Nanobody design against a bacterial dinitrogenase iron-molybdenum cofactor biosynthesis domain-containing protein

Target sequence: MRIAVVSSDKKVVNERFGTAKRFLIYEQTGNGLQFVGERASEPLIVEFFDRDMCEWIADIIQDCQKVYMTTICKAAERAIASRGITPVIYQGPIDQITL

Starting nanobody, numbered sequentially along the chain: QVQLQESGGGLVQAGGSLRLSCTASGRISSIRAMGWFRQAPGKEREFVATVFLSDGSTDYADSVKGRFTISRDNAKNTVYLQMNSLKPEDTAVYYCAATHAIEGREPRNYQYWGQGTQVTVSS

Here is the predicted structure of the unmutated complex.
């Protein structure tokens, strides 16, 4: 199982899906979560944000089964759901995530 | 979502050159890097080279530095691997790969893979 985590400090889940600048990717192992890598999710720098941005961000994590964030808007939730990704509302230490 | 098509493999004598090509299609706007991996019989897939699409920076395995050059053509969504001074130990199936990640050496960080193209270097 592969999961995506929204975090500014690599220690806690502390960011919203829509404003995250990166995703941290973990894989479940017999010994818990193993860090796999980081993917940049640069927000729109220009004055607009639309459904294409939510689809763009969802593609970045398309190989994950779950994503952990503090909040997620409905458009983003629909985009990740269409890719089989389950949003998990969570605020707290990454090392306390149970699958 | 993303399809990768390699070409350019073949048989070549030691000291020769080959140029591999890989064209990406589909939903490619969020791809951050493209690269090449290779797998010889009985061995694990190993990193060869990566190009980062944001700034064009490149990374190479030590075994190919100075002999191989990765480059890209943004207009064609194509990356190339120019392989010079080929050695018998370069014989492998070469795979094109693409990733959303900002690191490019680990195969497990790549989400999309081509079918592979055989490169055979005879002595």
């Amino acid at each position: 199982m592969r999961i995506a985590v929204v975090s500014s400090d690599k220690k806690v889940v502390n960011e919203r899906f829509g404003t995250a600048k990166r995703f941290l990717i973990y894989e479940q192992t017999g010994n818990g979560l193993q860090f796999v890598g980081e993917r940049a999710s640069e927000p729109l720098i220009v004055e607009f944000f639309d459904r294409d941005m939510c689809e763009w961000i969802a593609d970045i994590i398309q190989d994950c089964q779950k994503v952990y964030m503090t909040t997620i808007c409905k458009a983003a939730e629909r985009a990740i759901a269409s890719r089989g990704i389950t949003p998990v509302i969570y605020q707290g230490p990454i090392d306390q995530i149970t699958l | 979502q993303v399809q990768l098509q390699e070409s350019g493999g073949g048989l070549v004598q030691a000291g020769g050159s080959l140029r591999l090509s890989c064209t990406a299609s589909g939903r490619i706007s969020s791809i951050r890097a493209m690269g090449w991996f290779r797998q010889a019989p009985g061995k694990e897939r190993e990193f060869v080279a990566t190009v980062f699409l944001s700034d064009g920076s490149t990374d190479y395995a030590d075994s190919v530095k100075g002999r191989f050059t990765i480059s890209r053509d943004n207009a064609k969504n194509t990356v190339y691997l120019q392989m010079n001074s080929l050695k018998p130990e370069d014989t492998a199936v070469y795979y094109c790969a693409a990733t959303h990640a900002i690191e490019g050496r680990e195969p497990r960080n790549y989400q999309y893979w081509g079918q592979g193209t055989q490169v055979t270097v005879s002595s």

All structures and effects described here are model predictions, and none has been tested in an experiment.

Candidate 1. Problem: What does N109Q, in the nanobody's CDR3, do to the starting design? Solution: It is predicted to improve binding. N109 hydrogen-bonds to the backbone of V36, in a target strand. Glutamine keeps that bond and, being longer, also rests against V36. The neighboring nanobody residue R108 gains a salt bridge with target E27 and a hydrogen bond to Q34, so part of the benefit may be indirect. This design becomes the current lead.

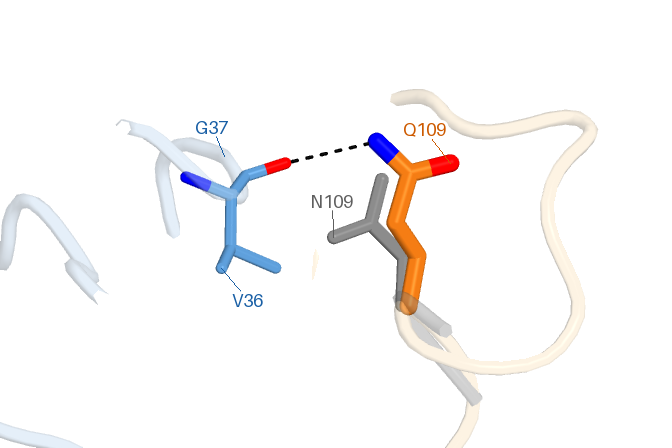
N109Q beside target V36 and G37, with the old side chain in gray, the new one in orange and target residues in blue. Each close-up shows one of several predicted models, with close polar atoms joined by dashes; the discussion ignores those that don't recur across predictions.

Candidate 2. Problem: How does the current lead respond to S30N/A101G, in CDR1 and CDR3? Solution: Predicted binding improves. N30 keeps serine's packing against the target's helical W56 and I60 and adds a hydrogen bond to the W56 backbone. Position 101 only grazes target E38 and R39, before and after. Elsewhere, nanobody E103 gains contact with target G37 and a hydrogen bond to the E38 backbone, while nanobody R27 stops packing against D59. Neither mutation can be credited alone, and both are carried forward.

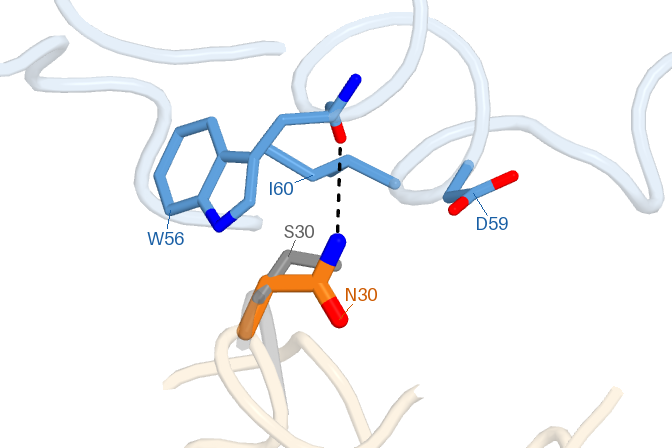
S30N with target W56, D59 and I60.

Candidate 3. Problem: What follows from H100F in CDR3? Solution: It is predicted to impair binding severely. H100 lies against target R39 and I60 and hydrogen-bonds to the D59 backbone. Phenylalanine keeps the packing and reaches Q62, but its ring cannot make the hydrogen bond. That polar link probably matters more than the added contact, and H100 stays.

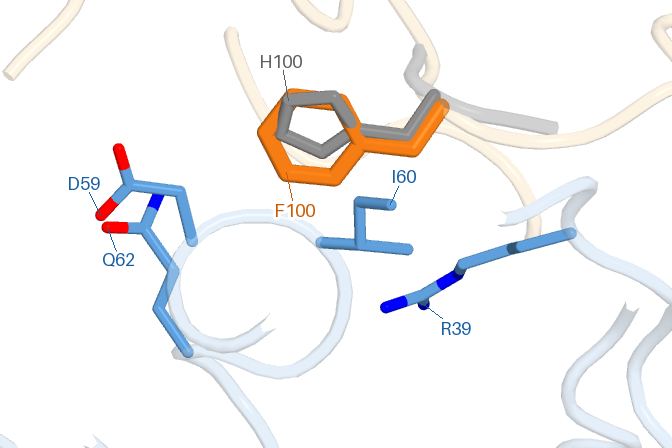
H100F with target R39, D59, I60 and Q62.

Candidate 4. Problem: How does the CDR3 pair G101M/Y112Q fare? Solution: Predicted binding is greatly impaired, and the complex can no longer be modelled with confidence. In the current lead, G101 just brushes target E38 and R39, and Y112 does the same with D59 and Q62. Methionine might crowd the loop against the target strand, but these faint contacts do not show which mutation is responsible. Neither is kept.

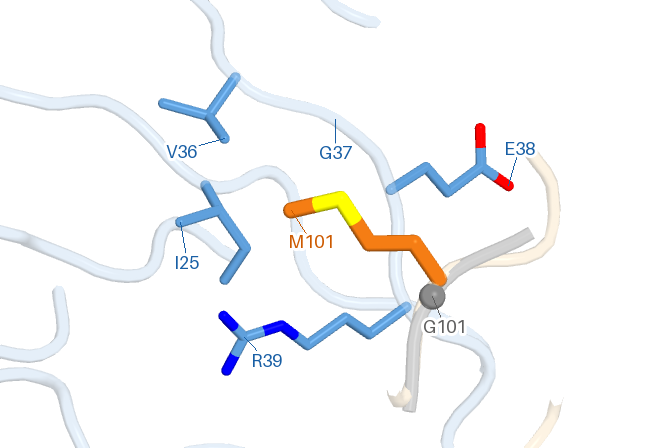
G101M with target I25, V36, G37, E38 and R39.

Candidate 5. Problem: What is the effect of R27Y in CDR1? Solution: The mutation is predicted to improve binding. R27 forms a salt bridge with target D59 but also sits near the like-charged R83. Tyrosine gives up both interactions and lies against D50 and R51 in a target loop. Nanobody I28 and S29 now hydrogen-bond to D50 through their backbones, and S29 meets F48. Relief of repulsion and a better-seated CDR1 plausibly outweigh the lost salt bridge. Y27 joins the current lead.

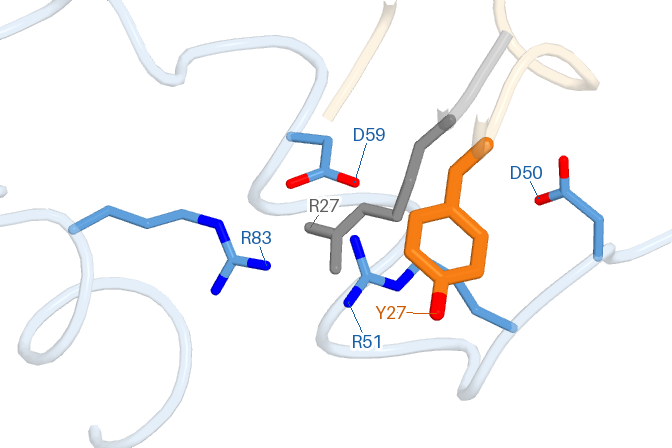
R27Y with target D50, R51, D59 and R83.

Candidate 6. Problem: What happens with S29I in CDR1? Solution: A large loss of binding is predicted. S29 nestles against target F48 and D50, hydrogen-bonding to D50 and W56. Isoleucine has no hydroxyl and retains only a glancing contact with F48. The nanobody's I28 also loses its bond to D50, and H100 its packing on D59. New contacts from nanobody Q1 to target Q62 and from Y27 to W56 apparently cannot compensate, so serine remains.

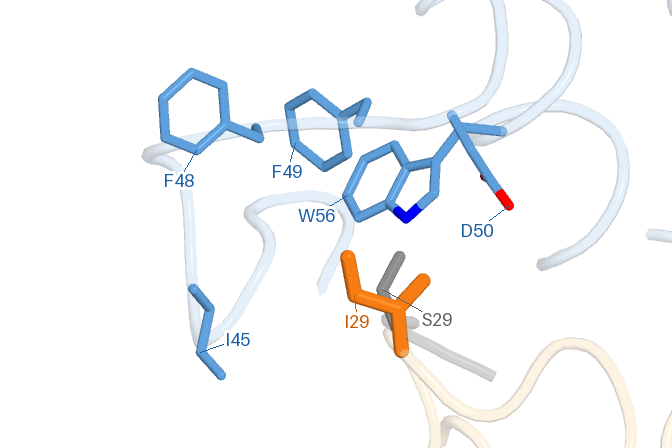
S29I with target I45, F48, F49, D50 and W56.

Candidate 7. Problem: How does R32K in CDR1 compare with the current lead? Solution: It is predicted to impair binding sharply, and no reliable bound arrangement emerges. R32 stretches along target A40 and L44 and hydrogen-bonds to the E42 backbone. Lysine preserves the charge but is shorter and lacks the flat guanidinium group, which suggests that reach and bonding geometry matter here. Arginine is retained.

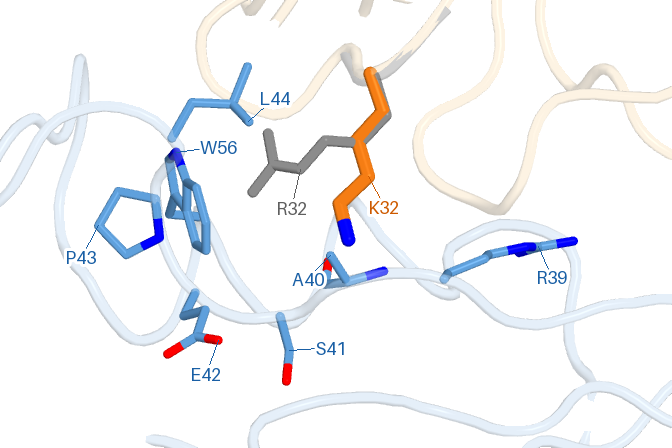
R32K laid onto the earlier design's pose, with target R39, A40, S41, E42, P43, L44 and W56.

Candidate 8. Problem: What does I28N do in CDR1? Solution: Binding is predicted to be much weaker. I28 bonds to target D50 through its backbone, yet asparagine loses this bond and only skims D59. Nanobody Y27 and S29 lose contacts with D50 too, although R108 gains a bond to the target's F35 backbone and Q111 meets D63. The isoleucine side chain may help shape CDR1 so that its backbone faces D50. The mutation is dropped.

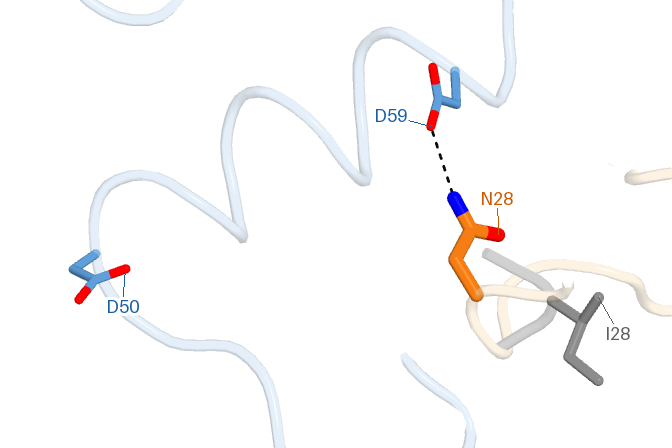
I28N with target D50 and D59.

Candidate 9. Problem: What comes of R32K/S54I, spanning CDR1 and CDR2? Solution: The pair is predicted to impair binding heavily, with no trustworthy model of the complex. It replaces the arginine that engages target A40, E42 and L44, along with a serine that scarcely reaches L44. R32K alone has a similar outcome, so S54I offers no evident rescue, and its own effect is unknown. The current lead stands.

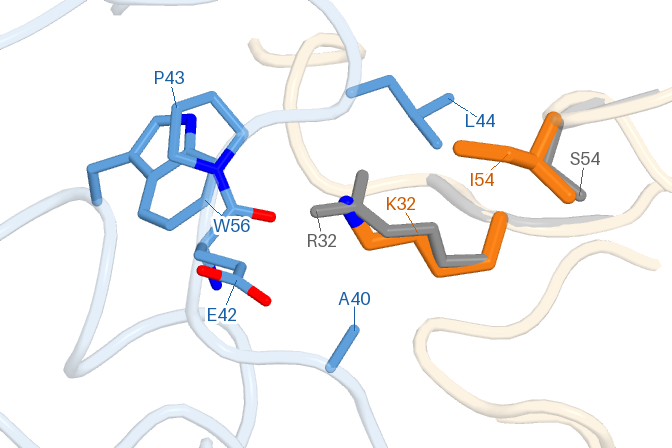
R32K/S54I laid onto the earlier design's pose, with target A40, E42, P43, L44 and W56.

Candidate 10. Problem: How does I28M/G101P, in CDR1 and CDR3, affect the design? Solution: Predicted binding falls steeply, and the nanobody's placement becomes uncertain. Methionine might disturb the backbone bond from I28 to target D50. Proline restricts the backbone between nanobody H100 and I102, which both hydrogen-bond to the target's strand, at A40 and E38. Either mutation could be responsible, and both are set aside.

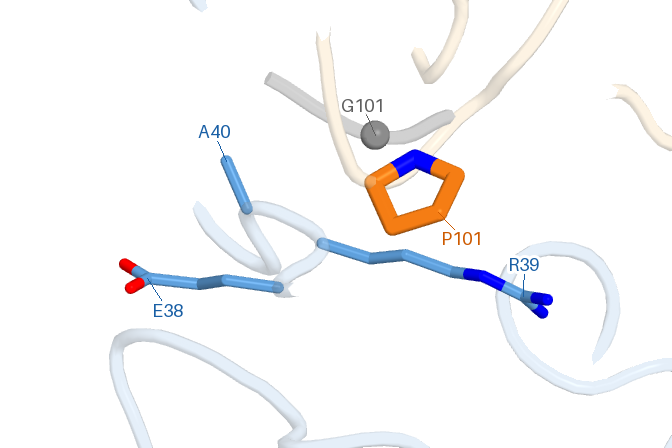
G101P laid onto the earlier design's pose, with target E38, R39 and A40.

Candidate 11. Problem: What results from S29T in CDR1? Solution: Predicted binding is essentially unchanged. Threonine, like serine, has a hydroxyl, and it keeps hydrogen bonds to target D50 and W56. It loses the packing against F48 and the bond to the D50 backbone, apparently at little cost. The contrast with isoleucine points to a small hydroxyl side chain as the useful feature. With no gain, the current lead keeps S29.

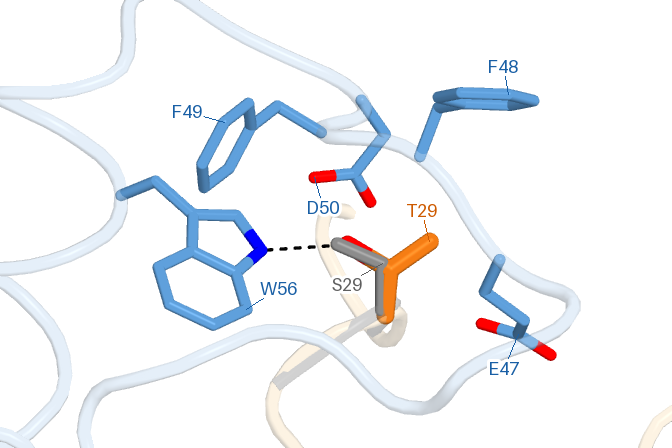
S29T with target E47, F48, F49, D50 and W56.

Candidate 12. Problem: What does the charge reversal E103K do in CDR3? Solution: It is predicted to impair binding badly, leaving no dependable docking position. E103 rests on target G37 and hydrogen-bonds to the E38 backbone. A carboxylate can accept a bond from a backbone NH, whereas lysine's amine cannot, which may explain why a positive charge does not help even beside an acidic residue. E103 stays.

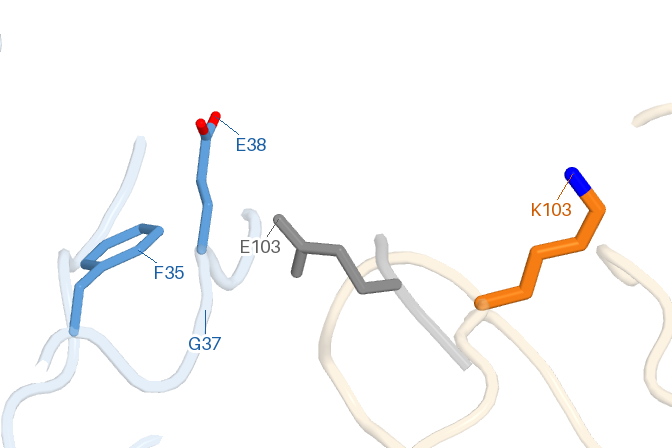
E103K laid onto the earlier design's pose, with target F35, G37 and E38.

Candidate 13. Problem: How does the CDR1 pair I28A/I31Y perform? Solution: A major drop in binding is predicted. A28 loses the backbone bond to target D50 and hardly reaches R51, while position 31 remains at the edge of L44. Nanobody Y27 loses its packing on D50, and S29 its F48 contact and backbone bond to D50, though Q109 gains packing on V36. The resemblance to I28N suggests position 28 is involved, but I31Y may contribute. Neither is adopted.

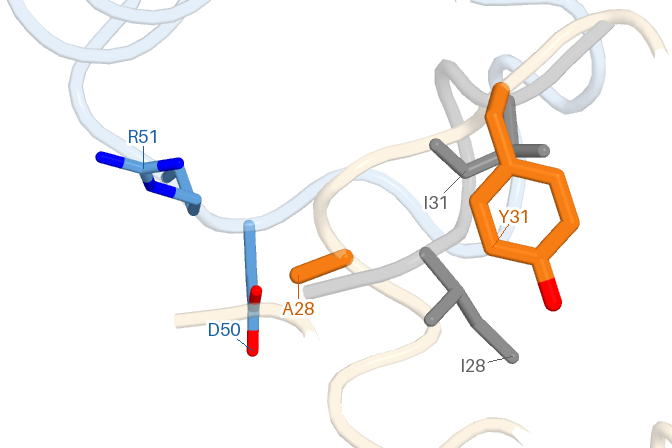
I28A/I31Y with target D50 and R51, the old binder laid onto the new pose.

Candidate 14. Problem: What is the consequence of N30I in CDR1? Solution: Predicted binding is strongly impaired. Isoleucine touches target D59 and I60 but lacks asparagine's packing and hydrogen bond at W56. Nanobody Y27 gains contacts with R51, W56 and D59, while I28 and S29 lose their backbone bonds to D50. The polar side chain at position 30 seems to help keep the whole loop in register, and N30 remains.

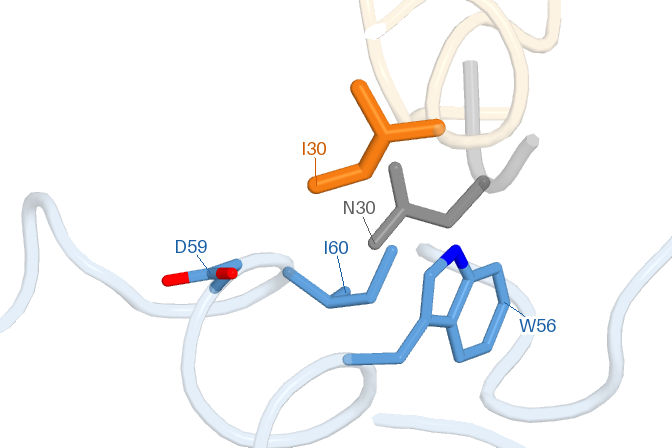
N30I with target W56, D59 and I60.

Candidate 15. Problem: Where does S29L in CDR1 leave the design? Solution: It is predicted to impair binding markedly. Leucine packs against the target's aromatic F49 and W56 but makes none of serine's hydrogen bonds. Nanobody Y27 and I28 lose their contacts with D50, and N30 leaves I60. As with isoleucine, hydrophobic bulk appears a poor substitute for a hydroxyl, so the current lead is unchanged.

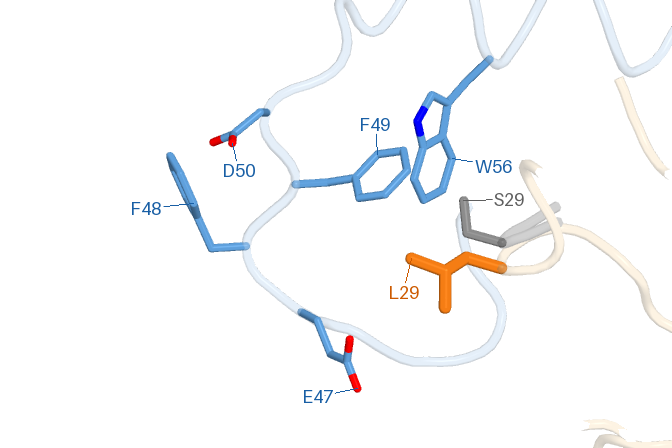
S29L with target E47, F48, F49, D50 and W56.

Candidate 16. Problem: What does R32W bring to CDR1? Solution: Binding is predicted to suffer greatly. Tryptophan still meets target A40 but loses arginine's contact with L44 and its bond to the E42 backbone. Taken with R32K, this suggests that neither bulk nor positive charge alone can replace arginine's reach and hydrogen bonding. R32 is kept.

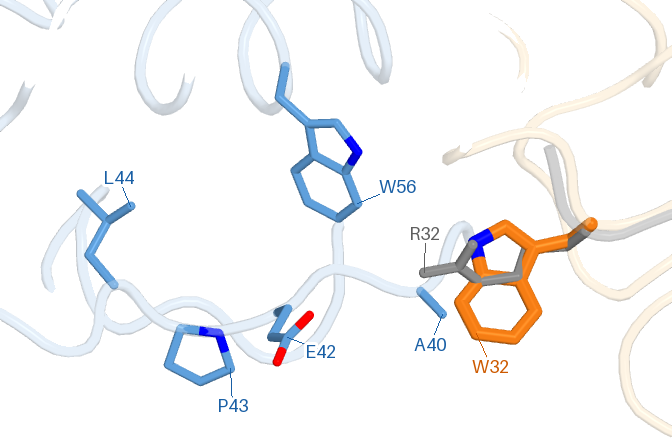
R32W with target A40, E42, P43, L44 and W56.

The best design overall is candidate 5, which carries R27Y/S30N/A101G/N109Q. It is predicted to bind far better than the starting nanobody, and its interface is modelled with confidence.

Final sequence: QVQLQESGGGLVQAGGSLRLSCTASGYISNIRAMGWFRQAPGKEREFVATVFLSDGSTDYADSVKGRFTISRDNAKNTVYLQMNSLKPEDTAVYYCAATHGIEGREPRQYQYWGQGTQVTVSS

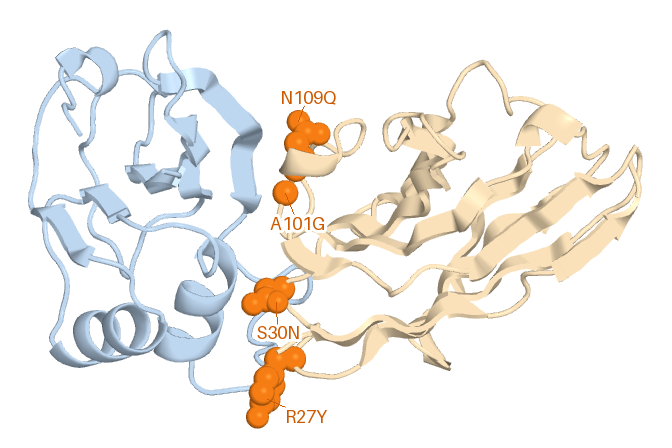
The final complex, with the target in pale blue, the nanobody in pale orange and side chains that differ from the start as orange spheres.

The predictions favor a CDR1 seated against the target's D50 loop and W56 helix. The preferred nanobody residues are tyrosine over arginine at 27, isoleucine at 28, apparently for loop shape, a small hydroxyl side chain at 29, asparagine at 30, and arginine at 32 to reach the target's E42 backbone.

In CDR3, they favor polar groups that bond to the target's backbone: histidine at 100 for D59, glutamate at 103 for E38 and glutamine at 109 for V36. Nanobody I102 pairs its backbone with target E38, and R108 engages E27 and Q34, though neither is varied here. Glycine suits position 101, but the evidence comes only from paired mutations.

The predictions argue against trading hydrogen bonds for hydrophobic contact at nanobody positions 29, 30, 32 and 100, against lysine at 32 or 103, and against mutations that pull CDR1 away from target D50.